Client: The target is a lipocalin-like domain-containing protein: MKHTLLPVILPFALLLSCTSATTTNTTTAVPITGTWQLVSGTTIAKGDSTTTDYTKGSRMIKIINDSHFAFLKHDLNSPKDSSNHFDAGGGSYTLTGNAYTEHLDYYADRNWEGKTFDFTVTISNDTLIQRGMEKVEGAGIDREIIERYVRVK

The starting design is a 70-residue minibinder: ANPGNITPPEVIAKIRRLIERIRRSRRRGSRSSGSDDEEEIEKLLRFVLNAARHAGMTPEELMELMRKAA

In silico complex, binder last:
């Protein structure tokens, strides 16, 4: 005398197919696409700092699409004969978060052409700040630059 | 990159090197190795003149920088 308990079988074969927790660190890219006008540039080399006002004497724009950049610069107040200094260049870029790497694939000076430059970019109130090192041994350039752009609407 | 941004300190540094190279060549009486010195002087002069043009220097401004660098 005294009762047999029936075994309750729980038939849960768990096929857990998705237990690999992939941690994805996503950094939102700075929205740098557009047309930008350079307003100031600071150059720092060997303890010396020089800031150029790009609203006087010259004008430079930078155009950035999804894959490429280009810049155009000319003099504002030059005589028409030999004083208008024109400069232009461009190439491809990559952007990861604020890490902006450009390849100067098109430029007139062969010392600069084909070089890669790494910058940090930030945007605040439609102002783009681009900062980083330029080192071009064949041109005698070893400096940090800080460029401030405003969006052209 | 801003290749057209060539600053006054960068121009002055190249002018000073140009002057140093010329002075060194004259001290050595440089007939025995003159082609190396001539080539370097030519490269420095070409750089200085091109840099002054990029910077929009007048001839008077360039002459003043050369005087200061000497």
């Amino acid at each position: 005398m005294k009762h047999t308990l029936l075994p309750v079988i729980l038939p849960f074969a768990l096929l857990l197919s998705c237990t690999s927790a992939t941690t994805t660190n996503t950094t939102t890219a700075v929205p740098i696409t557009g047309t930008w006008q350079l307003v100031s540039g600071t150059t720092i080399a060997k303890g010396d700092s020089t800031t150029t006002d790009y609203t006087k004497g010259s004008r430079m724009i930078k155009i950035i699409n999804d894959s490429h950049f280009a810049f155009l610069k000319h003099d504002l107040n030059s005589p028409k004969d030999s004083s208008n200094h024109f400069d232009a260049g461009g190439g491809s870029y990559t952007l990861t978060g604020n890490a902006y790497t450009e390849h100067l694939d098109y430029y007139a000076d062969r010392n600069w052409e084909g070089k890669t430059f790494d910058f940090t970019v930030t945007i605040s109130n439609d102002t783009l700040i681009q900062r980083g090192m330029e080192k071009v041994e064949g041109a005698g350039i070893d400096r940090e630059i800080i460029e401030r752009y405003v969006r052209v609407k | 990159a801003n290749p057209g941004n060539i600053t006054p300190p960068e121009v002055i540094a190249k002018i000073r090197r140009l002057i140093e190279r010329i002075r060194r060549s004259r001290r050595r009486g440089s007939r025995s190795s003159g082609s190396d010195d001539e080539e370097e002087i030519e490269k420095l002069l070409r750089f200085v003149l091109n840099a002054a043009r990029h910077a929009g220097m007048t001839p008077e401004e360039l002459m003043e920088l050369m005087r200061k660098a000497a």

Where does it sit?

Consultant: The site is mostly strands, with aromatic residues such as F71 and F117 beside charged ones such as D87, E102 and R143. The binder's N-terminal loop lies against them, and its two helices add contacts. Every structure and outcome here is computed, and none has been confirmed by experiment.

Client: What does A1->E/N2->H/P3->L/E10->L do?

Consultant: In the binder's loop, A1 hydrogen-bonds through its backbone to target E102, N2 bonds to target E134, R143 and E147, and P3 rests against target L104, Y107 and W112. E10, in helix 1, pairs with target R143. The mutant ranks lower and has no reliable placement, so the responsible change is unclear.

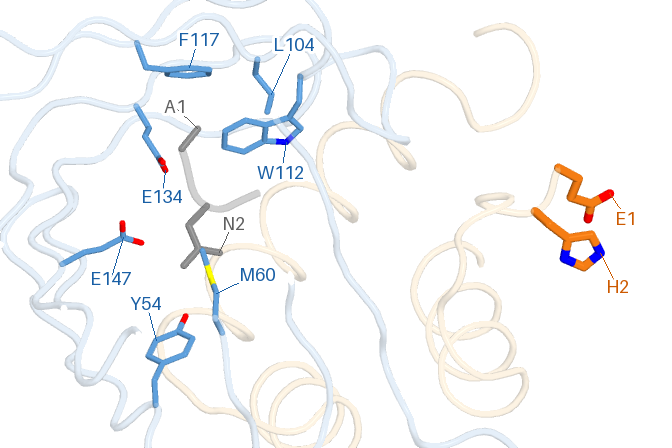
A1->E/N2->H overlaid on the earlier pose near target W112, F117 and E147, with old side chains gray, new ones orange and target residues blue. Here and below, any dashes link polar atoms that lie close in one sampled model; some don't hold up in repeat predictions, and the text doesn't count them.

Client: And G56->R?

Consultant: G56, in the loop after helix 2, has no lasting target contact. The ranking is essentially unchanged, so the start remains the working design. The pose shifts, but the arginine only grazes target S83.

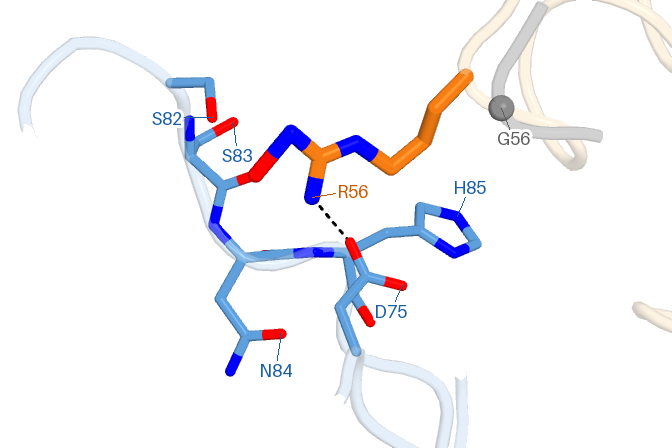
G56->R near target D75, S83 and H85.

Client: What about A1->S/F47->Q/H54->K/G56->R?

Consultant: A1 touches target E102, W112 and F117. In helix 2, F47 brushes target A139 and H54 bonds to target H85, while G56 has no partner. This is a large predicted gain and becomes the working design.

S1 adds a side-chain hydrogen bond to target E102, and Q47 bonds to the backbone of target G138. K54 bonds to target Y107 and pairs with D109, while R56 pairs with target D75 and lies against H85. Matching donors and positive charges to these acceptors and acids probably helps, though no single change can be credited, and G56->R alone is neutral.

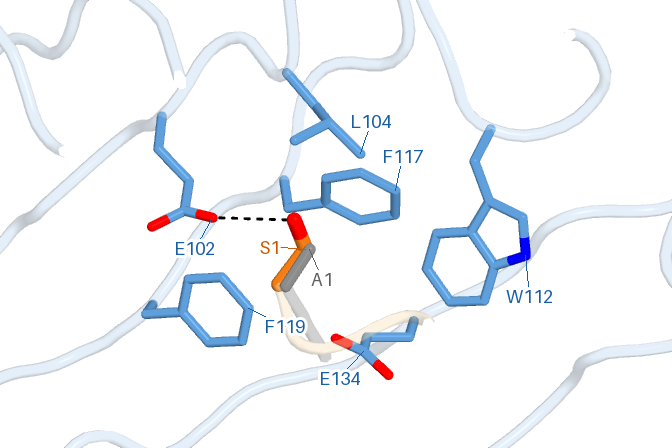
A1->S near target E102, W112 and F117.

Client: How does K14->M fare?

Consultant: K14, in helix 1, hydrogen-bonds to the backbone of target A139 and G140. Methionine is computed to be favorable and is carried forward. It lies against target G140 and I141, while binder I6 now meets I141 too and binder R17 bonds to the G140 backbone. A flexible nonpolar side chain seems to suit this patch better than a charged one.

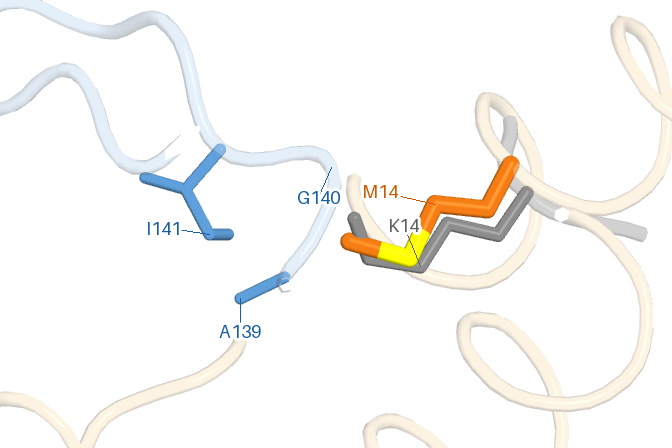
K14->M beside target A139, G140 and I141.

Client: What happens with A13->E/R21->A/R28->N/R31->S?

Consultant: These positions, in helix 1 and the following loop, make no steady contact with the target. The mutant ranks far lower, with no dependable pose. The contacts do not explain why.

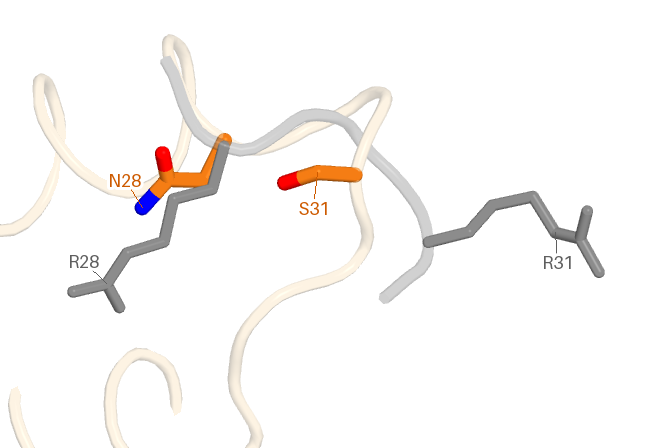
R28->N/R31->S overlaid on the earlier pose, with no target residue close enough to draw.

Client: And R21->A alone?

Consultant: R21 has no regular target partner. The prediction stays about level, and the change is not kept. Alanine makes no contact either, so the preceding loss probably involves the other changes or their combination.

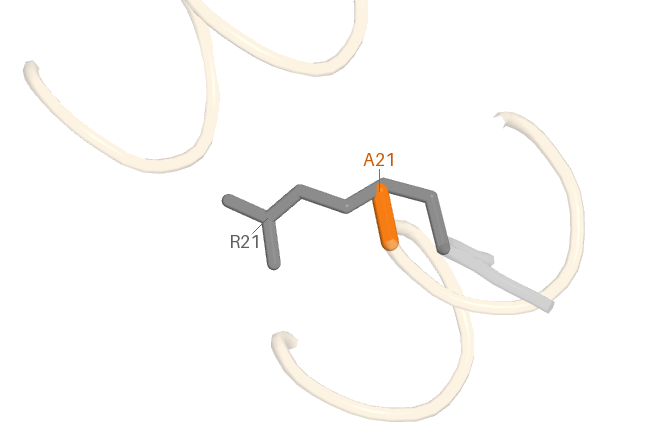
R21->A, with no target residue close enough to draw.

Client: What does E10->P do?

Consultant: E10 leans on target T43 and forms a salt bridge with R143. Proline is expected to reduce affinity sharply, and no reliable pose emerges. It removes both the charge and a backbone NH, so it may break the bridge and disturb helix 1.

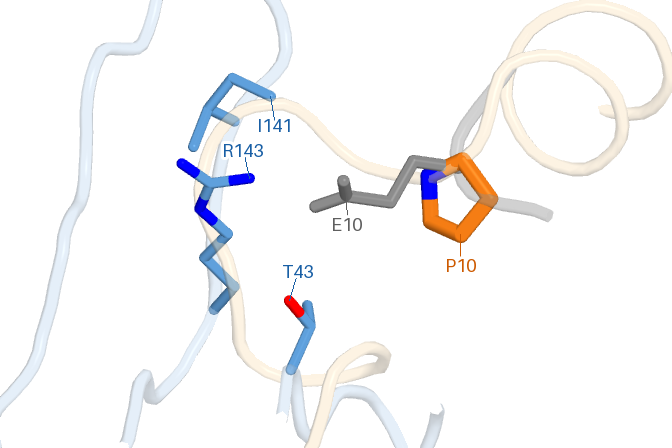
E10->P overlaid on the earlier pose near target T43, I141 and R143.

Client: How about P3->R/I6->L/Q47->L/N50->R?

Consultant: P3 nestles among target F71, Y107 and W112, and I6 touches target I141. Q47 bonds to the backbone of target E137 and G138, and N50 to target D109. The result is a large predicted loss with an uncertain placement. Arginine may fit poorly where the compact proline sits, and leucine cannot make glutamine's side-chain hydrogen bonds.

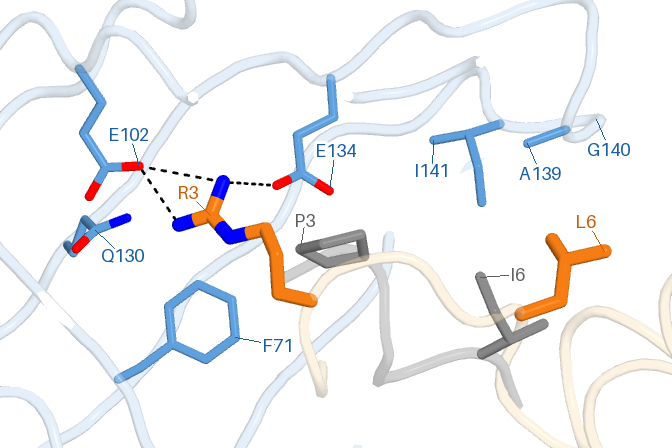
P3->R/I6->L with target F71, E102 and I141.

Client: And P3->T/N5->L/R17->A/K54->R?

Consultant: P3 occupies that aromatic cluster, and N5 contacts target Y54, K73 and R143. R17 bonds to target G140, and K54 pairs with target D109. This is a much poorer predicted binder.

T3 makes a backbone bond to target Y107 but lacks proline's packing, L5 loses the bond to target K73, and A17 loses contact. Binder N2 also gives up its backbone bonds to target E134 and R143. R54 pairs with both target D87 and D109, apparently too little to offset a loosened N-terminal loop.

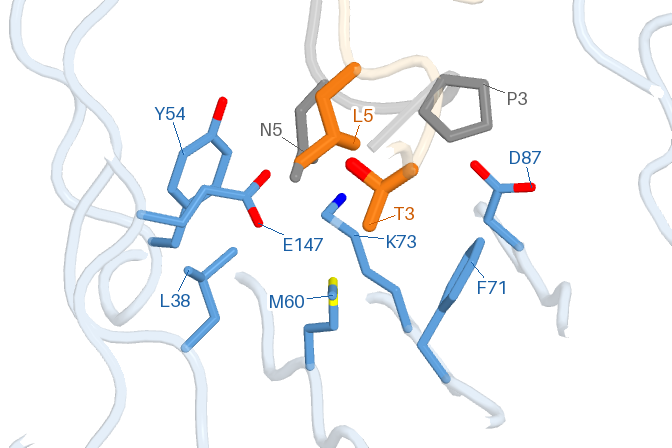
P3->T/N5->L near target Y54, F71 and K73.

Client: What comes of G4->F/K43->Q/Q47->P/K54->P?

Consultant: The G4 backbone bonds to target D87, and K43 has no steady partner. Q47 holds the target's E137 to A139 stretch, and K54 pairs with target D109. The set is computed to be strongly unfavorable, without a trustworthy pose. The prolines probably disrupt helix 2, and phenylalanine may crowd the loop.

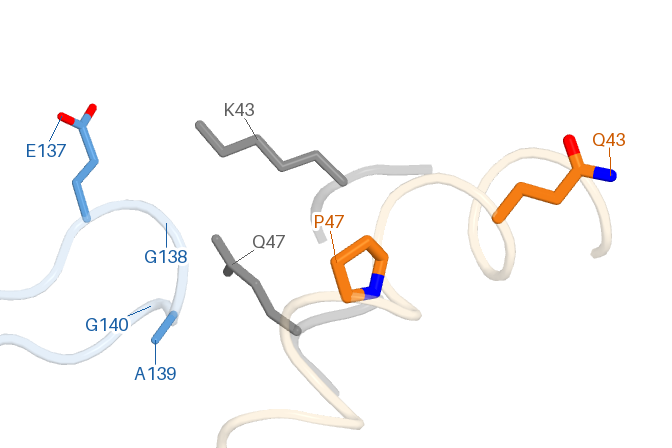
Q47->P/K43->Q overlaid on the earlier pose near target E137, G138 and A139.

Client: What about S1->G/N5->T/I6->L/Q47->Y?

Consultant: S1 contacts target E102 and F117, N5 target Y54, K73 and R143, and I6 target I141. Q47 bonds to the target backbone. The mutant ranks far lower and cannot be placed with confidence. Losing the serine hydroxyl and glutamine amide could weaken separate anchors at once.

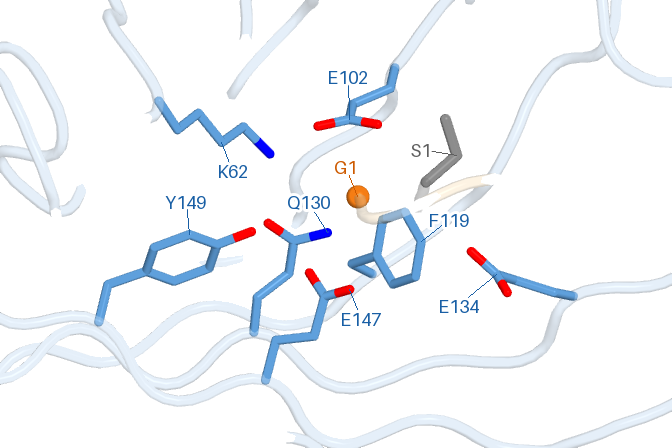
S1->G with target K62, E102 and F119.

Client: And I6->V/A13->D/I41->V/A51->G?

Consultant: I6 rests on target I141, while A13 in helix 1 and I41 and A51 in helix 2 have no steady target contact. The combination is expected to enhance affinity and becomes the working design.

D13 forms a salt bridge with target K46, V6 only skims target I141 and R143, and V41 and G51 stay out of contact. Binder N5 gains a bond to target Y54, and binder T7 meets target T43. The new charge pair is a plausible contributor, but it is not isolated.

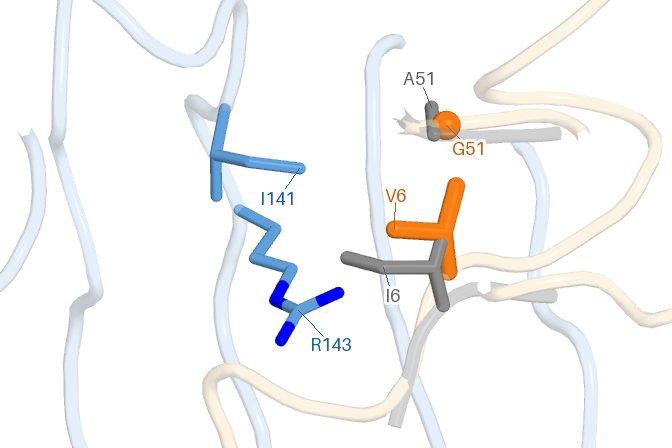
I6->V/A51->G with target I141 and R143.

Client: How does S1->N fare?

Consultant: S1 bonds to target E102 through both backbone and hydroxyl, and sits against target F117. This single change brings a large predicted loss, leaving no reliable pose. The longer amide may not fit the space or bonding geometry available to serine.

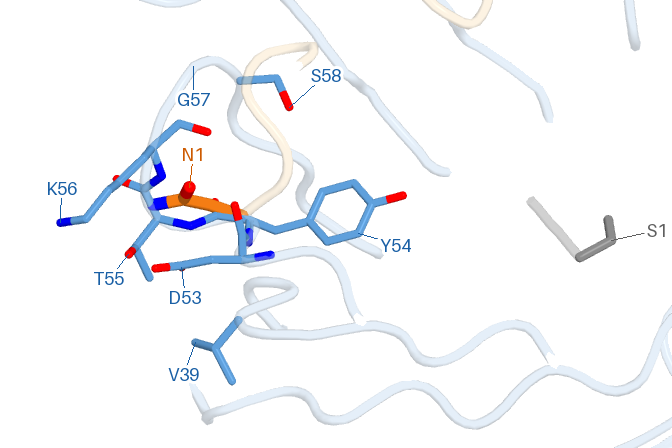
S1->N overlaid on the earlier pose, with target D53, Y54 and S58.

Client: What does S1->A/N2->G/E10->D/R53->Y do?

Consultant: S1 bonds to target E102, and N2 to target Y54, E147, E134 and R143. E10 pairs with target R143, and R53 brushes target H85. The mutant is a poorer predicted binder.

A1 touches target F71 but loses E102, and G2 keeps only the backbone bonds. D10 preserves the salt bridge, and Y53 lies against target H85. The lost hydrogen bonds at the binder's tip probably outweigh the added packing.

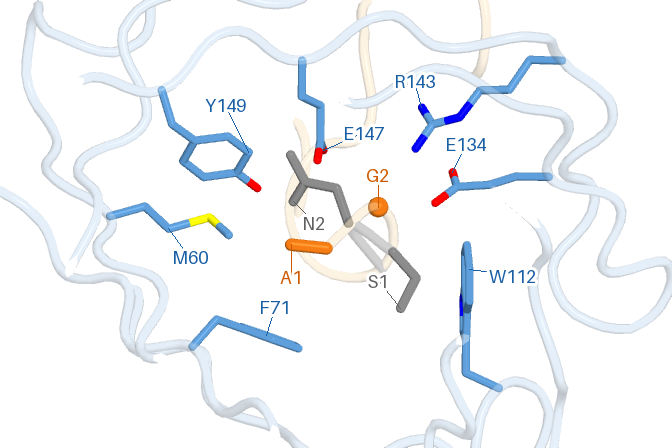
S1->A/N2->G near target F71, E134 and R143.

Client: And R53->E?

Consultant: R53, in helix 2, has only a glancing contact with target H85. Glutamate is computed to be strongly unfavorable, with no dependable placement. That contact hardly explains it, though a negative charge might be repelled by target D75, D87 and D109.

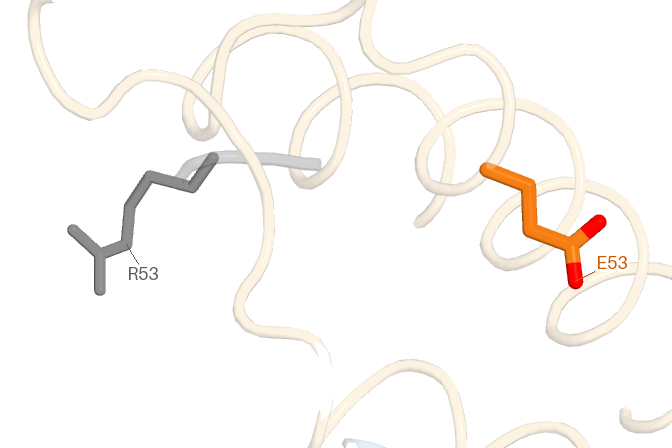
R53->E overlaid on the earlier pose, with no target residue close enough to draw.

Client: What happens with G4->R/N5->Y/V6->A/Q47->N?

Consultant: G4 bonds to target D87 and N5 to target Y54 and R143. V6 grazes target I141, and Q47 bonds to target E137 and G138. The mutant ranks far lower, and its pose is uncertain. Bulky residues may overfill the loop's space, and asparagine may fall short of glutamine's reach.

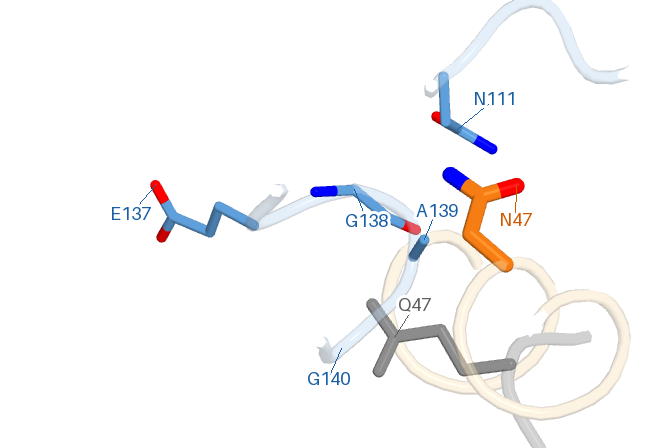
Q47->N overlaid on the earlier pose near target E137, G138 and A139.

Client: How about N2->M/P3->I/G4->D/R56->Y?

Consultant: N2 bonds to target Y54, E134, R143 and E147, P3 sits in the aromatic cluster, and G4 bonds to target D87. R56 engages target D75 and H85. These changes are expected to reduce affinity greatly.

M2 trades its hydrogen bonds for packing, and I3 moves toward target L38, Y54 and I145. D4 bonds to target Y107 and W112 but lies near the acidic D87 and D109, while Y56 keeps target H85 without the salt bridge. A displaced loop and charge repulsion are both plausible causes.

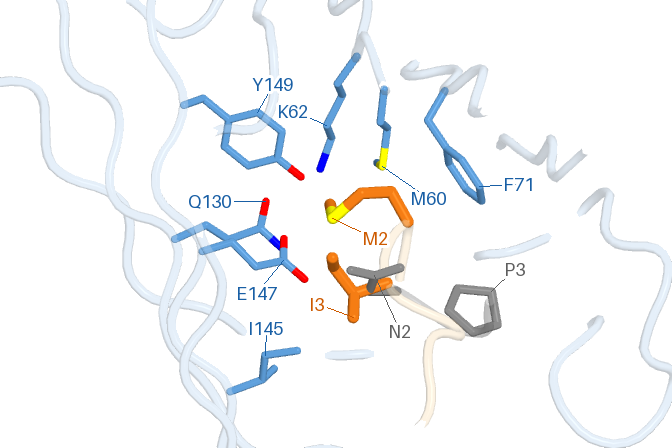
N2->M/P3->I near target M60, F71, I145 and E147.

Client: And S1->W/N2->K/V6->Y/R17->L?

Consultant: S1 and N2 bond to partners including target E102 and E147, V6 lightly touches target I141, and R17 bonds to target G140. This is a far poorer predicted binder, with no reliable pose. The large rings may not fit, and leucine cannot replace arginine's hydrogen bond.

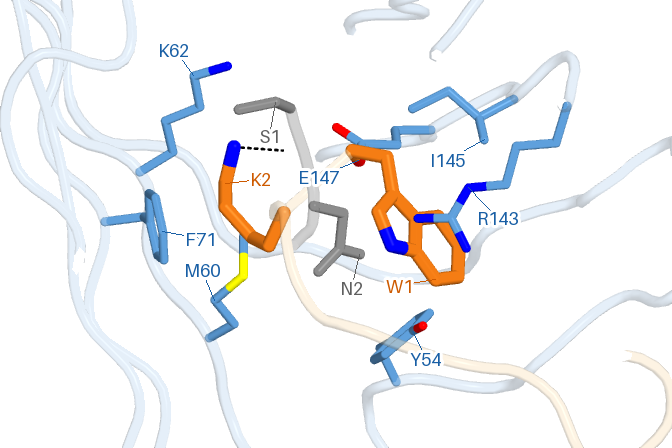
S1->W/N2->K with target Y54, F71 and E147.

Client: What comes of S1->T/D13->E/R28->N/R56->G?

Consultant: S1 contacts target E102 and F117, D13 pairs with target K46, R28 has no partner, and R56 engages target D75 and H85. The outcome is a large predicted loss. T1 and E13 keep their partners, with T1 also touching target F119. G56 makes no contact, and binder R17 loses its bond to target G140. Removing R56 is a likely cause, though not an isolated one.

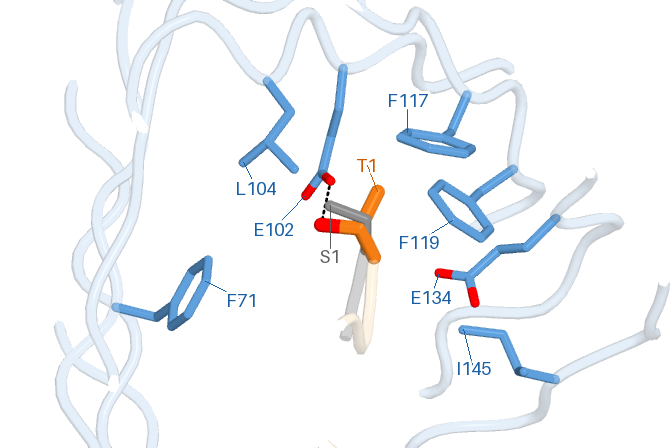
S1->T near target E102, F117 and F119.

Client: Which design is best overall?

Consultant: The working design carrying A1->S/I6->V/A13->D/K14->M/I41->V/F47->Q/A51->G/H54->K/G56->R ranks far higher than the start, and its interface is predicted with confidence.

Its sequence is: SNPGNVTPPEVIDMIRRLIERIRRSRRRGSRSSGSDDEEEVEKLLRQVLNGARKARMTPEELMELMRKAA

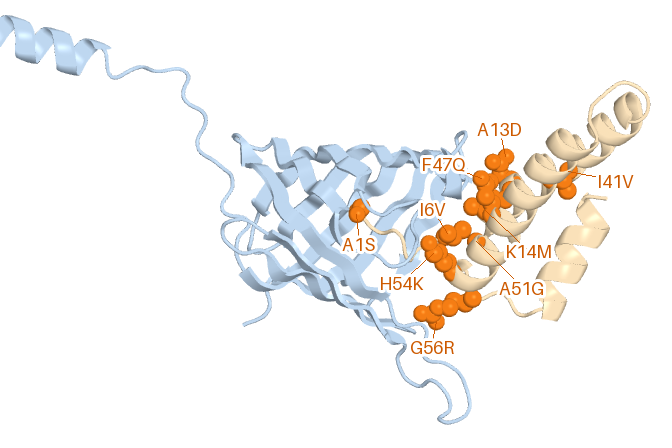
The whole final complex, with the target pale blue, the binder pale orange and side chains that differ from the start as orange spheres.

Client: So what does this target want from a binder?

Consultant: The predictions favor a compact, largely polar N-terminal loop. S1 offers a hydroxyl to target E102, N2 and N5 build hydrogen bonds around target Y54 and R143, P3 fits against target F71, Y107 and W112, and G4 presents its backbone to target D87.

On helix 1, they favor acids at 10 and 13 facing target R143 and K46, with nonpolar M14 and the donor R17 at target G140. In and just after helix 2, they favor Q47 against the target backbone, N50 and K54 at target D109, and R56 at target D75 and H85.

They disfavor bulky replacements in the N-terminal loop, new prolines in the helices, and negative charge at binder position 53 and probably 4. The clearest evidence is for K14->M and against S1->N, E10->P and R53->E, since each is made alone. The other preferences are inferred from modelled contacts and grouped changes.